Substitutions in a minibinder against a Bacteroidota pseudouridylate synthase

The target, a Bacteroidota pseudouridylate synthase or one domain of it, had this sequence: MSMDFERLDIKRLIPQQEPFVMVGILHFCDEATTRTSFTIEGDNIFVDNGVFMQAGILENVAQTCAVRQGFLTINQPVRLGFIGAINDFCFSGYLPQVGDTIHTEIDVTAEIGNIIMMEAKVECRQNAIAWGKMKVALME

The 71-residue binder began as: MKKLEKPLVPVYFIDNSDPEEIVDIIEELLDIVENYLKKELGEEGWEELMKTPLGKLFLLARKLVKERRER

Predicted complex (target, then binder):
Amino acid sequence: MSMDFERLDIKRLIPQQEPFVMVGILHFCDEATTRTSFTIEGDNIFVDNGVFMQAGILENVAQTCAVRQGFLTINQPVRLGFIGAINDFCFSGYLPQVGDTIHTEIDVTAEIGNIIMMEAKVECRQNAIAWGKMKVALME
Amino acid sequence: MKKLEKPLVPVYFIDNSDPEEIVDIIEELLDIVENYLKKELGEEGWEELMKTPLGKLFLLARKLVKERRER
């Protein structure tokens, strides 16, 4: 029997609360890979003129990283962390419209000390709309 | 008995390798969050929030954007 990730309240895995939550459903998570989806609502704080801005897409990626950490440490209090670097990160230029669902995958590529290196990809309508590398620093 | 530790939550940190476009996007994100929270909490509520650990991380992100722009 596979884990039913979609029954988890994803908001309990991160310290953000509405209206700052930019992840919707956790689809899969292990130490290496995390997949989320998020449906763009018209009242989202990062929606401007009917489209989801790049700031929202970047925050969705950041919060997907936080979901990984929250899930792997689900029996521990939520802690603050930060993204240490965003290398080779690119946007296609397509902005999701209200009603669209974006799908985000992060993959851990290395852990060195307190730094976790990850690759991220965001898709909308089956096309990549953002992708790149990031480093997350864990705080004591 | 299981010890509880809070999971880390990513916040933004700027370094020299980040493209200027990414720094611009992060600054816009910080502006949107600040404007919303000031409206909801008022200036006094905002100032109290900035004294919390989350608020201190927000201020750090602002500082890093400023330092990157001054290079």
């Amino acid at each position: 029997m596979s884990m039913d990730f979609e029954r988890l309240d994803i908001k309990r895995l991160i310290p953000q609360q509405e209206p700052f939550v930019m992840v919707g459903i956790l689809h899969f998570c292990d130490e290496a890979t995390t997949r989320t989806s998020f449906t763009i609502e018209g009242d989202n704080i990062f929606v401007d003129n009917g489209v989801f801005m790049q700031a929202g897409i970047l925050e969705n990626v950041a919060q997907t990283c936080a979901v990984r950490q929250g899930f792997l440490t689900i029996n521990q209090p939520v802690r603050l962390g930060f993204i240490g670097a965003i290398n080779d990160f690119c946007f296609s230029g397509y902005l999701p419209q209200v009603g669209d669902t974006i799908h985000t995958e992060i993959d851990v590529t290395a852990e060195i000390g307190n730094i976790i290196m990850m690759e991220a990809k965001v898709e909308c309508r089956q096309n990549a709309i953002a992708w790149g590398k990031m480093k997350v620093a864990l705080m004591e | 008995m299981k010890k509880l530790e809070k999971p880390l939550v990513p916040v933004y940190f700027i370094d020299n390798s980040d493209p200027e476009e990414i720094v611009d996007i992060i600054e816009e994100l910080l502006d949107i969050v600040e404007n919303y929270l000031k409206k909801e909490l008022g200036e006094e509520g905002w100032e109290e929030l900035m004294k919390t650990p989350l608020g201190k991380l927000f201020l750090l992100a602002r500082k890093l954007v400023k330092e990157r722009r001054e290079r």

The site combined an exposed strand edge with a largely hydrophobic surface. Binder residues 11 to 13 formed a strand that paired with the backbone of target I83, and the following loop hydrogen-bonded to target I86 and N87. The binder's second helix, from I22 to L37, lay across target F91, A55, L58, F46 and F20, while its fourth helix reached target L80 and M139. All structures and binding effects described here were computed, and none was measured. Each mutant was compared with the template, meaning the best design up to that point.

For the L8A/N35R mutant, the predicted strength of binding persisted. Neither original residue had a steady contact with the target. The small A8 settled against target F20, while R35 still found no partner. The added contact brought no evident gain, and the starting design remained the template.

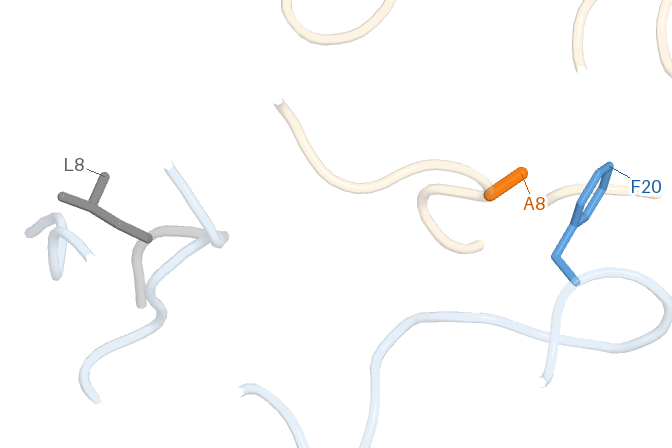
L8A near target F20, with the old binder laid onto the new pose; in the close-ups the old side chain is gray, the new one orange and target residues blue. In every panel, a dashed line is a polar contact in that particular model; the description keeps to bonds found in a majority of the models.

The binder with P7A/L37M was predicted to underperform the template. A7 only grazed target P15, and M37 rested on target F20 as the leucine had. The pose shifted, bringing binder I32 onto target M53 but breaking the backbone hydrogen bond between binder F13 and target I83. Poorer strand pairing was a plausible cause, though it could not be traced to either substitution.

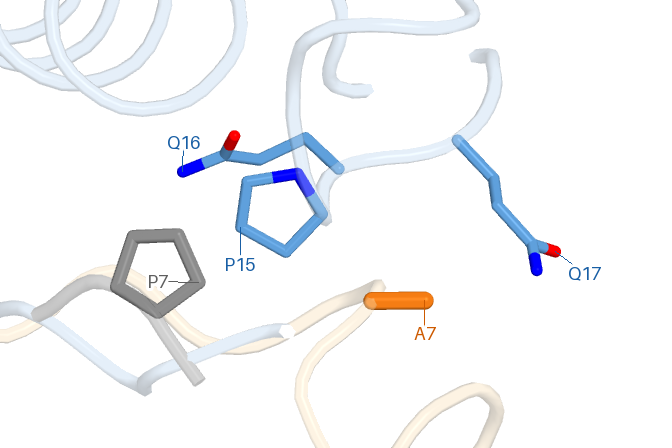
P7A with target P15, Q16 and Q17, the old binder laid onto the new pose.

For L8S/Y12K/L29A, binding was expected to be weaker than the template's, and the complex could not be modelled with confidence. Binder Y12 had lain against target L58, A62 and I83 and hydrogen-bonded to E59, while binder L29 had covered target F46, A55 and E59. Putting a charge at the first position and cutting back the second may have disrupted hydrophobic packing in both places.

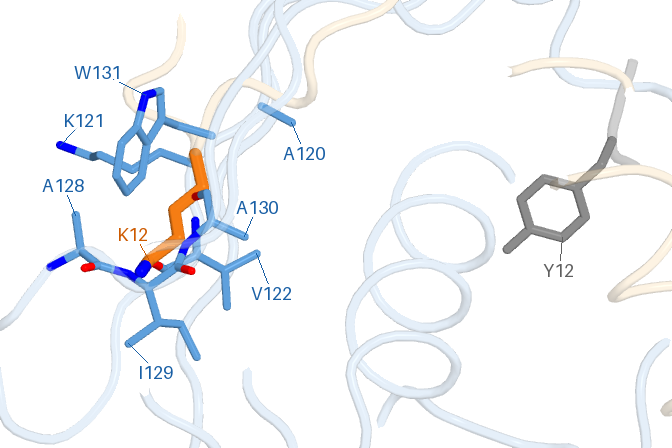
Y12K, with the mutant laid onto the earlier design's pose and target residues A120 to V122 and A128 to W131 drawn.

The modelled grip of Y12F/D15L/Y36F on the target loosened, again without a reliable pose. Phenylalanine kept the ring at binder position 12 but lacked the hydroxyl for bonding to target E59. Binder D15 had rested on target A85, and binder Y36 on target P19 and F20. All three substitutions removed polar groups, and their effects could not be separated.

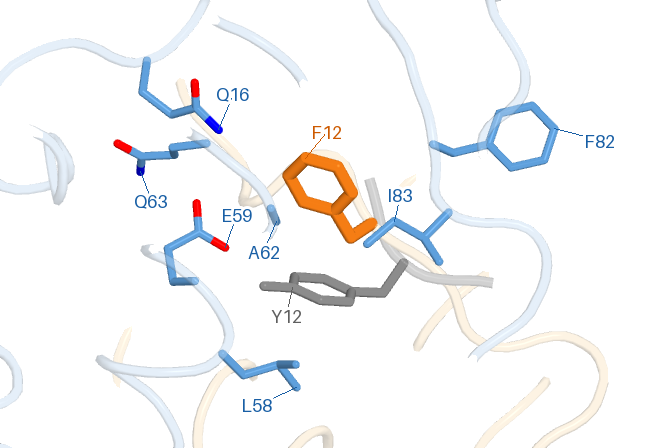
Y12F among target Q16, L58, E59, A62, Q63, F82 and I83.

Relative to the template, E5K/Y12R/D18E seemed in the model to disfavor complex formation. R12 did not pair with target E59, as its charge might have suggested, and only brushed target F82, I83 and G84. Binder V11 also left target F82, although binder Y36 gained target I45. E18 preserved the hydrogen bond to the target I86 backbone and added some packing there, and position 5 stayed out of contact. The disturbance around the strand looked the likeliest cause.

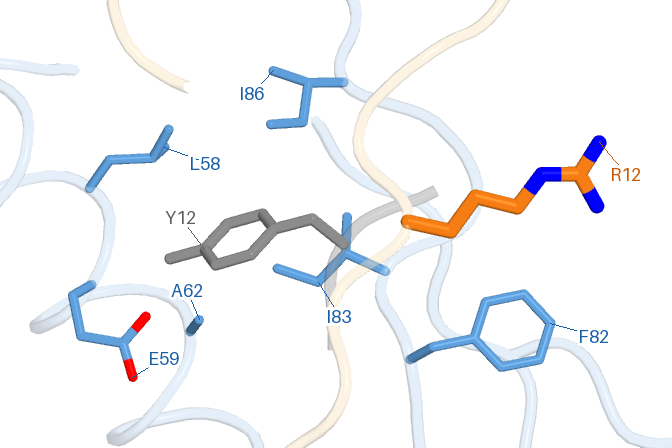
Y12R with target L58, E59, A62, F82, I83 and I86.

For E5L/I25N, the computed strength of binding shrank, and no trustworthy pose emerged. Binder E5 had made no lasting contact, whereas I25 had sat among target Q54, A55, L58 and F91. Asparagine is polar and a poor helix former, so it probably suited neither that mostly hydrophobic patch nor the helix carrying it.

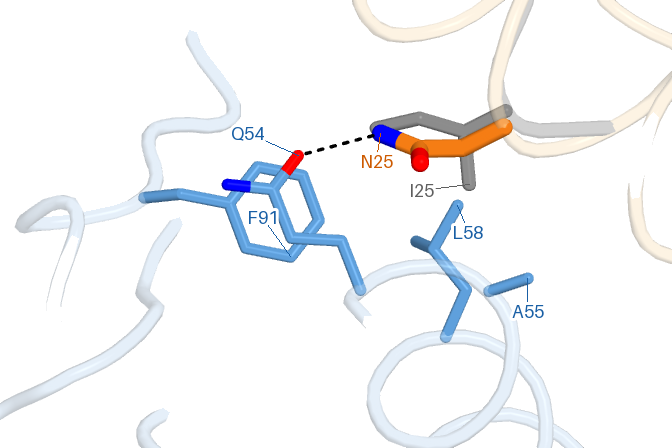
I25N beside target Q54, A55, L58 and F91.

The L8M/Y12R mutant was predicted to fall short of the template. Neither new side chain held a contact with the target. The pose moved, and binder F13 lost both its packing against target F82 and its backbone bond to I83. Arginine at position 12 had now twice accompanied lost strand contacts, suggesting that a long, charged side chain fitted poorly there.

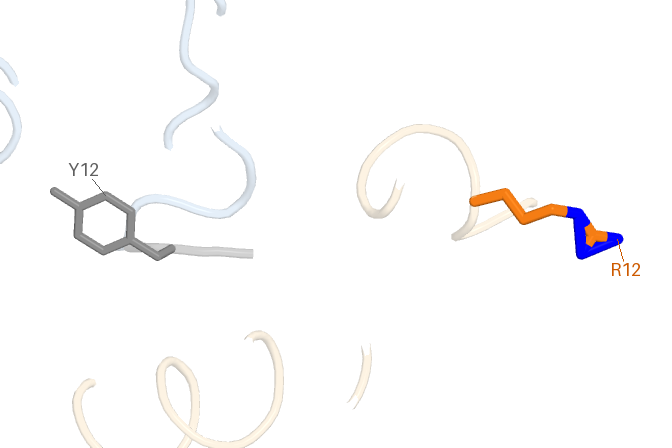
Y12R, with the old binder laid onto the new pose and no target residue close enough to be drawn.

For L4S/E5K, the expected binding was on par with the template's. Both positions lay in the binder's first helix and had been clear of the target. S4 stayed clear, and K5 only skimmed target V78 and L80, consistent with this end of the binder contributing little. The template was still the starting design.

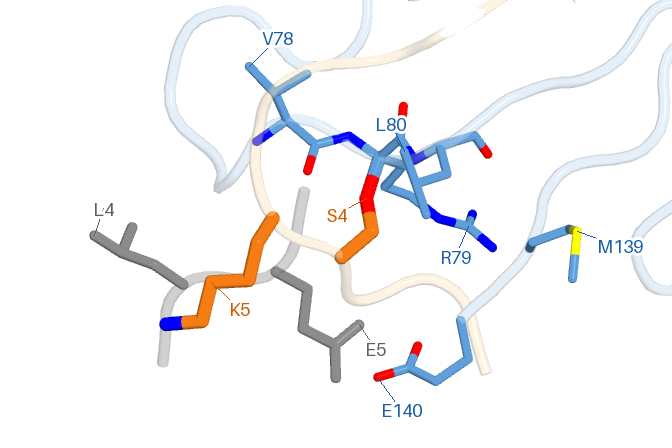
L4S/E5K near target V78, R79, L80, M139 and E140, the old binder laid onto the new pose.

The predicted grip of P7Q/F13L/R62Q tightened, and this mutant became the template. Q7 came into light contact with target Q17 and F20, and neighboring binder K6 now lay against target Q17. Replacing proline frees a backbone NH and relaxes the chain, but the earlier mutant containing P7A had fared worse, so removing proline did not by itself assure a gain. L13 gave up packing on target G84 while keeping F82 and the backbone bond to I83, so the strand apparently needed no ring there. Binder position 62 was out of contact before and after.

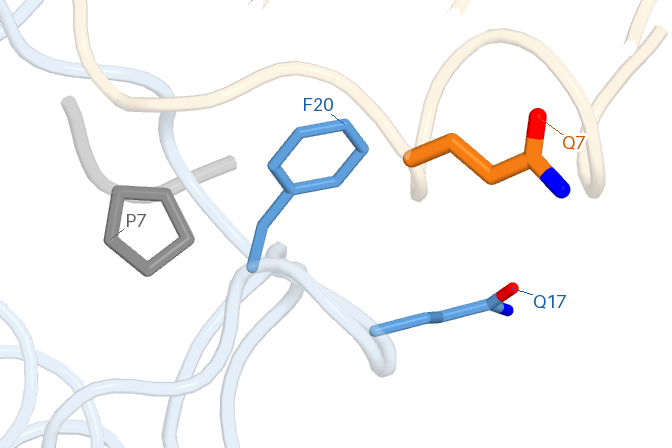
P7Q next to target Q17 and F20, the old binder laid onto the new pose.

Relative to this template, L8Y/V33L appeared in the prediction to disfavor complex formation strongly. Binder L8 had just touched target Q16, whereas Y8 reached a different patch, made of target C65, A66, Q69, G81 and V136, and binder K6 lost its packing on target Q17. L33 met target F20 as the valine had. The tyrosine may have drawn the loop out of place, or the larger leucine may have crowded its site. Either way, more contact did not mean a better design.

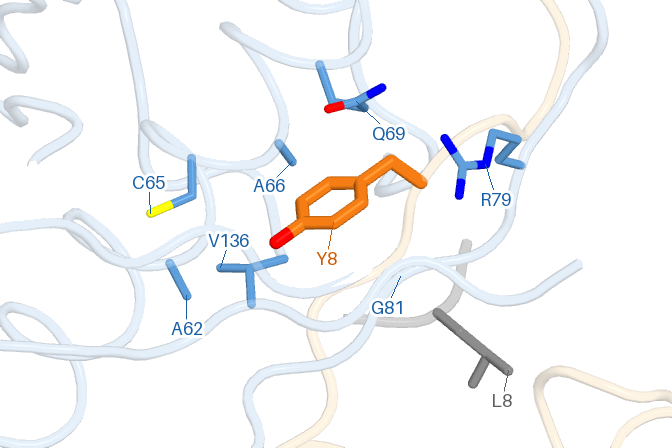
L8Y among target A62, C65, A66, Q69, R79, G81 and V136, the old binder laid onto the new pose.

For D15E/I22L/I32V, the predicted strength of binding fell sharply. E15 gained a hydrogen bond to target N87, but L22 kept only target F89 and let go of I86, and V32 exchanged target M53 for I45 while staying on F46. The pose shifted. Binder V11 lost its backbone bond to target I83, binder Y12 its packing on the same residue, and binder K6 its packing on target Q17. New contacts from binder L8 to target A66 and binder L29 to target E59 evidently did not compensate. Three conservative substitutions had together been enough to unsettle the strand.

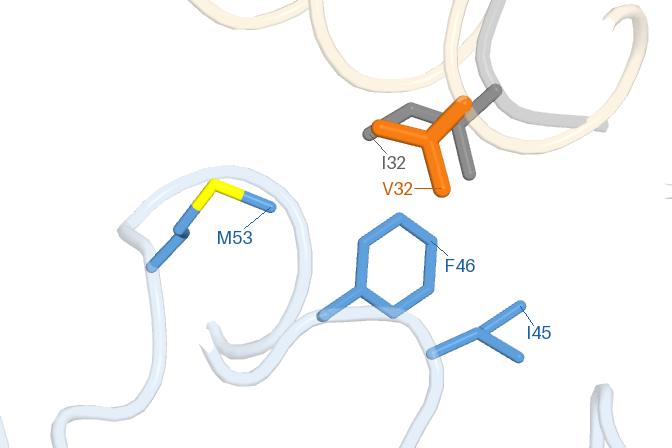
I32V with target I45, F46 and M53.

The binder with K6N/L29I matched the template in the prediction and was not carried forward. N6 kept both the packing and the backbone hydrogen bond with target Q17, as was reasonable for a bond that needs no particular side chain. I29 retained target F46 and A55 and added L58, while binder E28 gained target A55. Position 29 thus accepted another aliphatic residue of the same size.

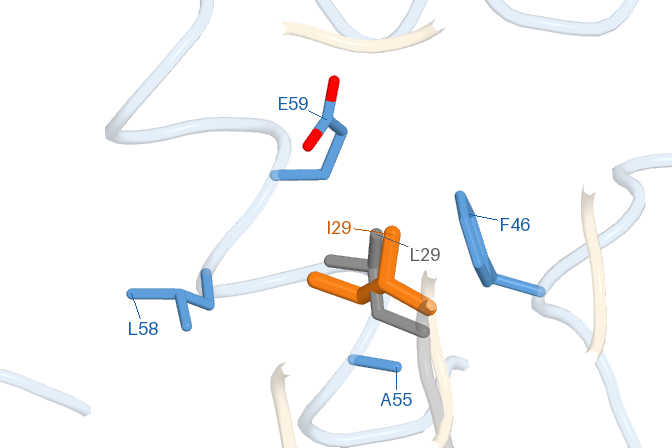
L29I against target F46, A55, L58 and E59.

For D18F/I22W, binding was expected to be far weaker than the template's, and the binder could not be placed with confidence. Binder D18 had hydrogen-bonded to the backbone of target I86, and binder I22 had fitted against target I86 and F89. Phenylalanine has no side-chain group to make that bond, and two large rings so close together probably overfilled this end of the site.

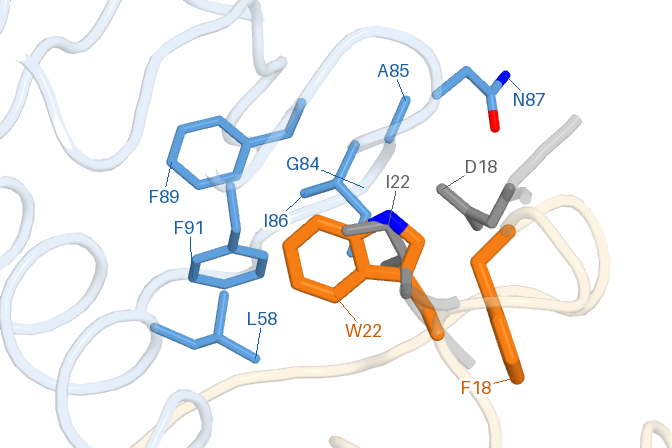
D18F/I22W with target L58, G84, A85, I86, N87, F89 and F91.

The modelled grip of L8A/L54N tightened, making it the new template. A8 packed against target P15, binder Q7 gained a hydrogen bond to the backbone of target Q17, and binder P10 settled on target F20. N54 kept only a glancing contact with target L80, and packing was also lost between binder K6 and target Q17, binder Y12 and target A62, and binder I22 and target F89. A small residue at position 8 may have let the two loops fit more closely. However, L8A had made no difference alongside N35R, so any benefit may have depended on Q7, or have come from L54N.

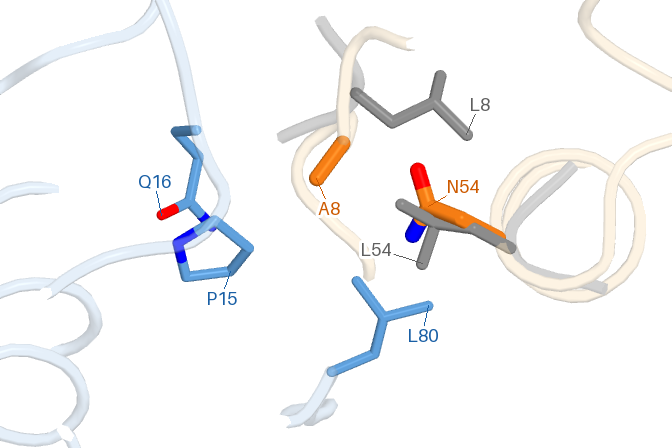
L8A/L54N with target P15, Q16 and L80.

Relative to that template, V9L/Y12A seemed in the model to favor complex formation, and both substitutions were carried forward. Binder Y12 had packed against target L58, I83 and I86 and hydrogen-bonded to E59, and of these A12 kept only I83. Meanwhile L9 reached target F20, which the valine had not, and binder P10 gained target F46. The tyrosine was therefore dispensable in this background. Removing its bulk may have let the preceding loop lie closer to the target's aromatic residues, without introducing the charge of lysine or arginine.

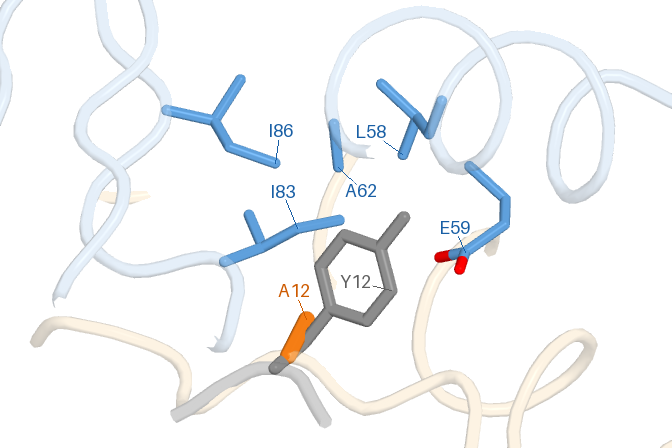
Y12A with target L58, E59, A62, I83 and I86.

For E21I/V33L, the computed strength of binding dropped steeply, and the pose became uncertain. Binder E21 had been only at the fringe of target F91, while V33 had packed against target F20. This was the second large loss involving V33L, which suggested little room for a longer side chain there, although the substitution was never tested alone.

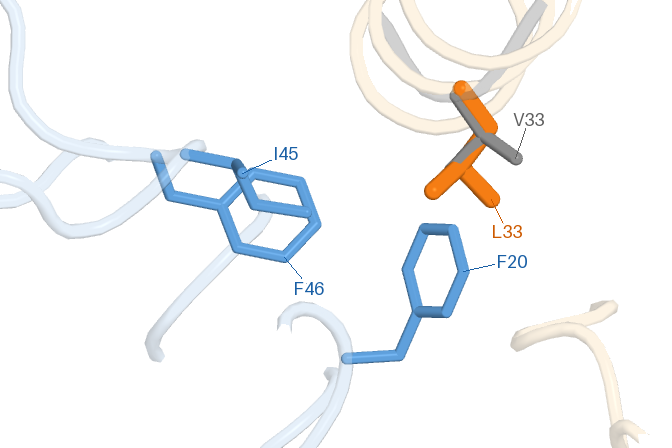
V33L near target F20, I45 and F46.

The S17K/I32T mutant was predicted to equal the template, which stayed as it was. K17 gave up the serine's hydrogen bond to target N87 and barely reached that residue. T32 held target F46 but lost I45 and M53, and binder E28 picked up target A55. The lost contacts appeared inessential, and a smaller, partly polar side chain was tolerated at position 32.

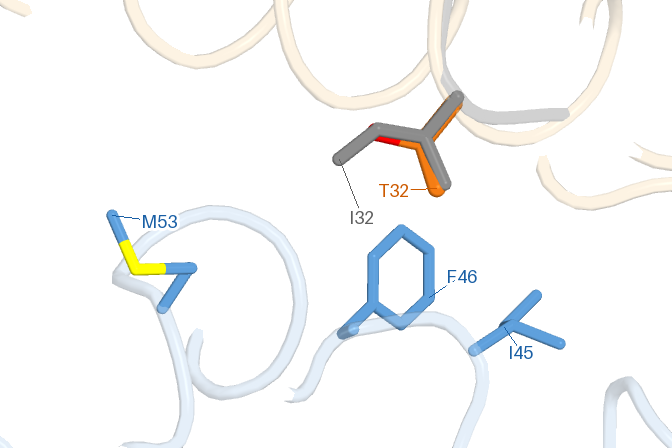
I32T beside target I45, F46 and M53.

For D15V/L29W/I32M, the expected binding was much weaker than the template's. V15 stayed on target A85. W29 spread beyond target F46 and A55 onto L58, E59 and I83, while binder P10 lost target E59. M32 kept only target F46, which binder V33 now also touched. Since T32 had shed the same contacts without penalty, crowding by tryptophan between the binder's helix and loop was a more plausible explanation, though V15 could not be excluded.

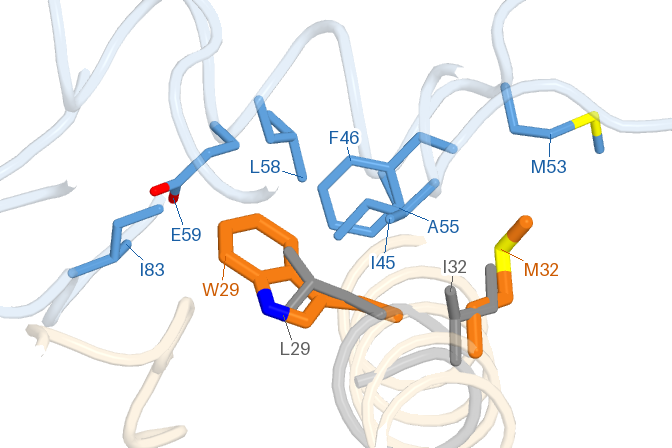
L29W/I32M among target I45, F46, M53, A55, L58, E59 and I83.

The predicted grip of V11I/A12Y/N16S loosened. I11 kept the valine's packing on target F82 and backbone bond to I83, and binder position 16 remained out of contact. The restored tyrosine again lay against target L58 and A62 and bonded to E59, and binder I22 regained target F89. But binder L9 lost target F20, and binder P10 lost both F20 and F46. This supported the inference that a ring at position 12 competed with the packing of the preceding loop.

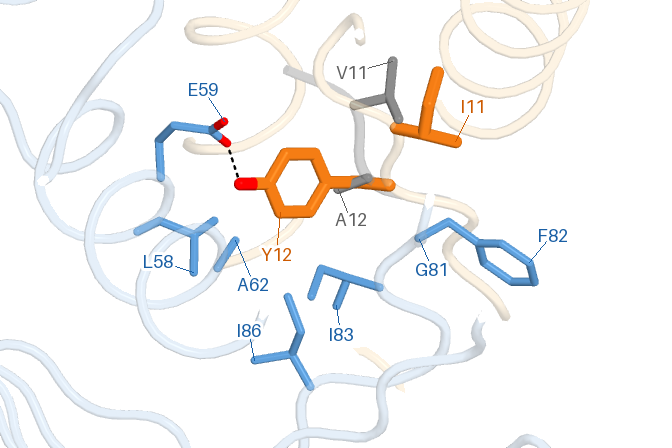
V11I/A12Y with target L58, E59, A62, G81, F82, I83 and I86.

The best design overall was the template established by V9L/Y12A, carrying P7Q/L8A/V9L/Y12A/F13L/L54N/R62Q. It had a confidently modelled interface and was predicted to bind far better than the starting design. Its sequence was: MKKLEKQALPVALIDNSDPEEIVDIIEELLDIVENYLKKELGEEGWEELMKTPNGKLFLLAQKLVKERRER

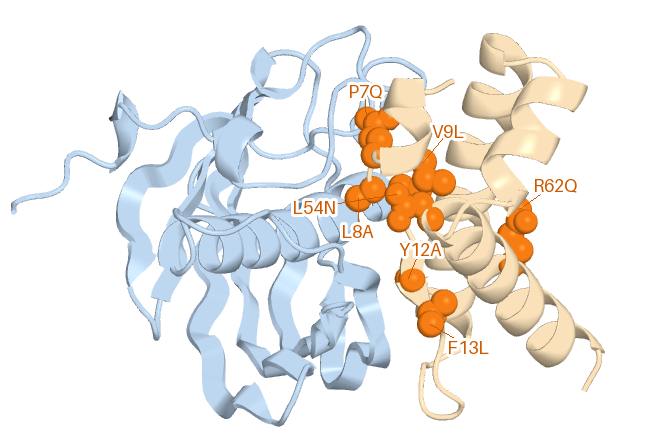
The whole final complex, with the target pale blue, the binder pale orange and the side chains that differ from the start as orange spheres.

The predictions favored a binder that kept its strand paired with target I83, through the backbones of binder positions 11 and 13, with aliphatic side chains there resting on target F82. They also favored a preceding loop fitted closely to target P15, Q16, Q17, F20 and F46, using glutamine at binder position 7, alanine at 8, leucine at 9 and proline at 10, together with alanine at 12. These substitutions arrived in groups, so the evidence supported the combination more than any single member.

Along the binder's second helix, the favored side chains were medium-sized and hydrophobic: isoleucine at 22 against target I86, isoleucine at 25 against target A55, L58 and F91, leucine or isoleucine at 29 against target F46 and A55, and valine at 33 against target F20. Binder Y36 and L37 completed the cover of F20, and binder D18 bonded to the target I86 backbone. Binder positions 4 to 6, 17, 35 and 54 tolerated change, as did 32 with threonine. The choices to avoid, each seen only alongside other substitutions, were lysine or arginine at 12, large rings at 8, 18, 22 or 29, asparagine at 25, alanine at 29, leucine at 33 and replacements of D15. Added contacts were not favored when they came at the expense of the strand pairing or the fit of the loop.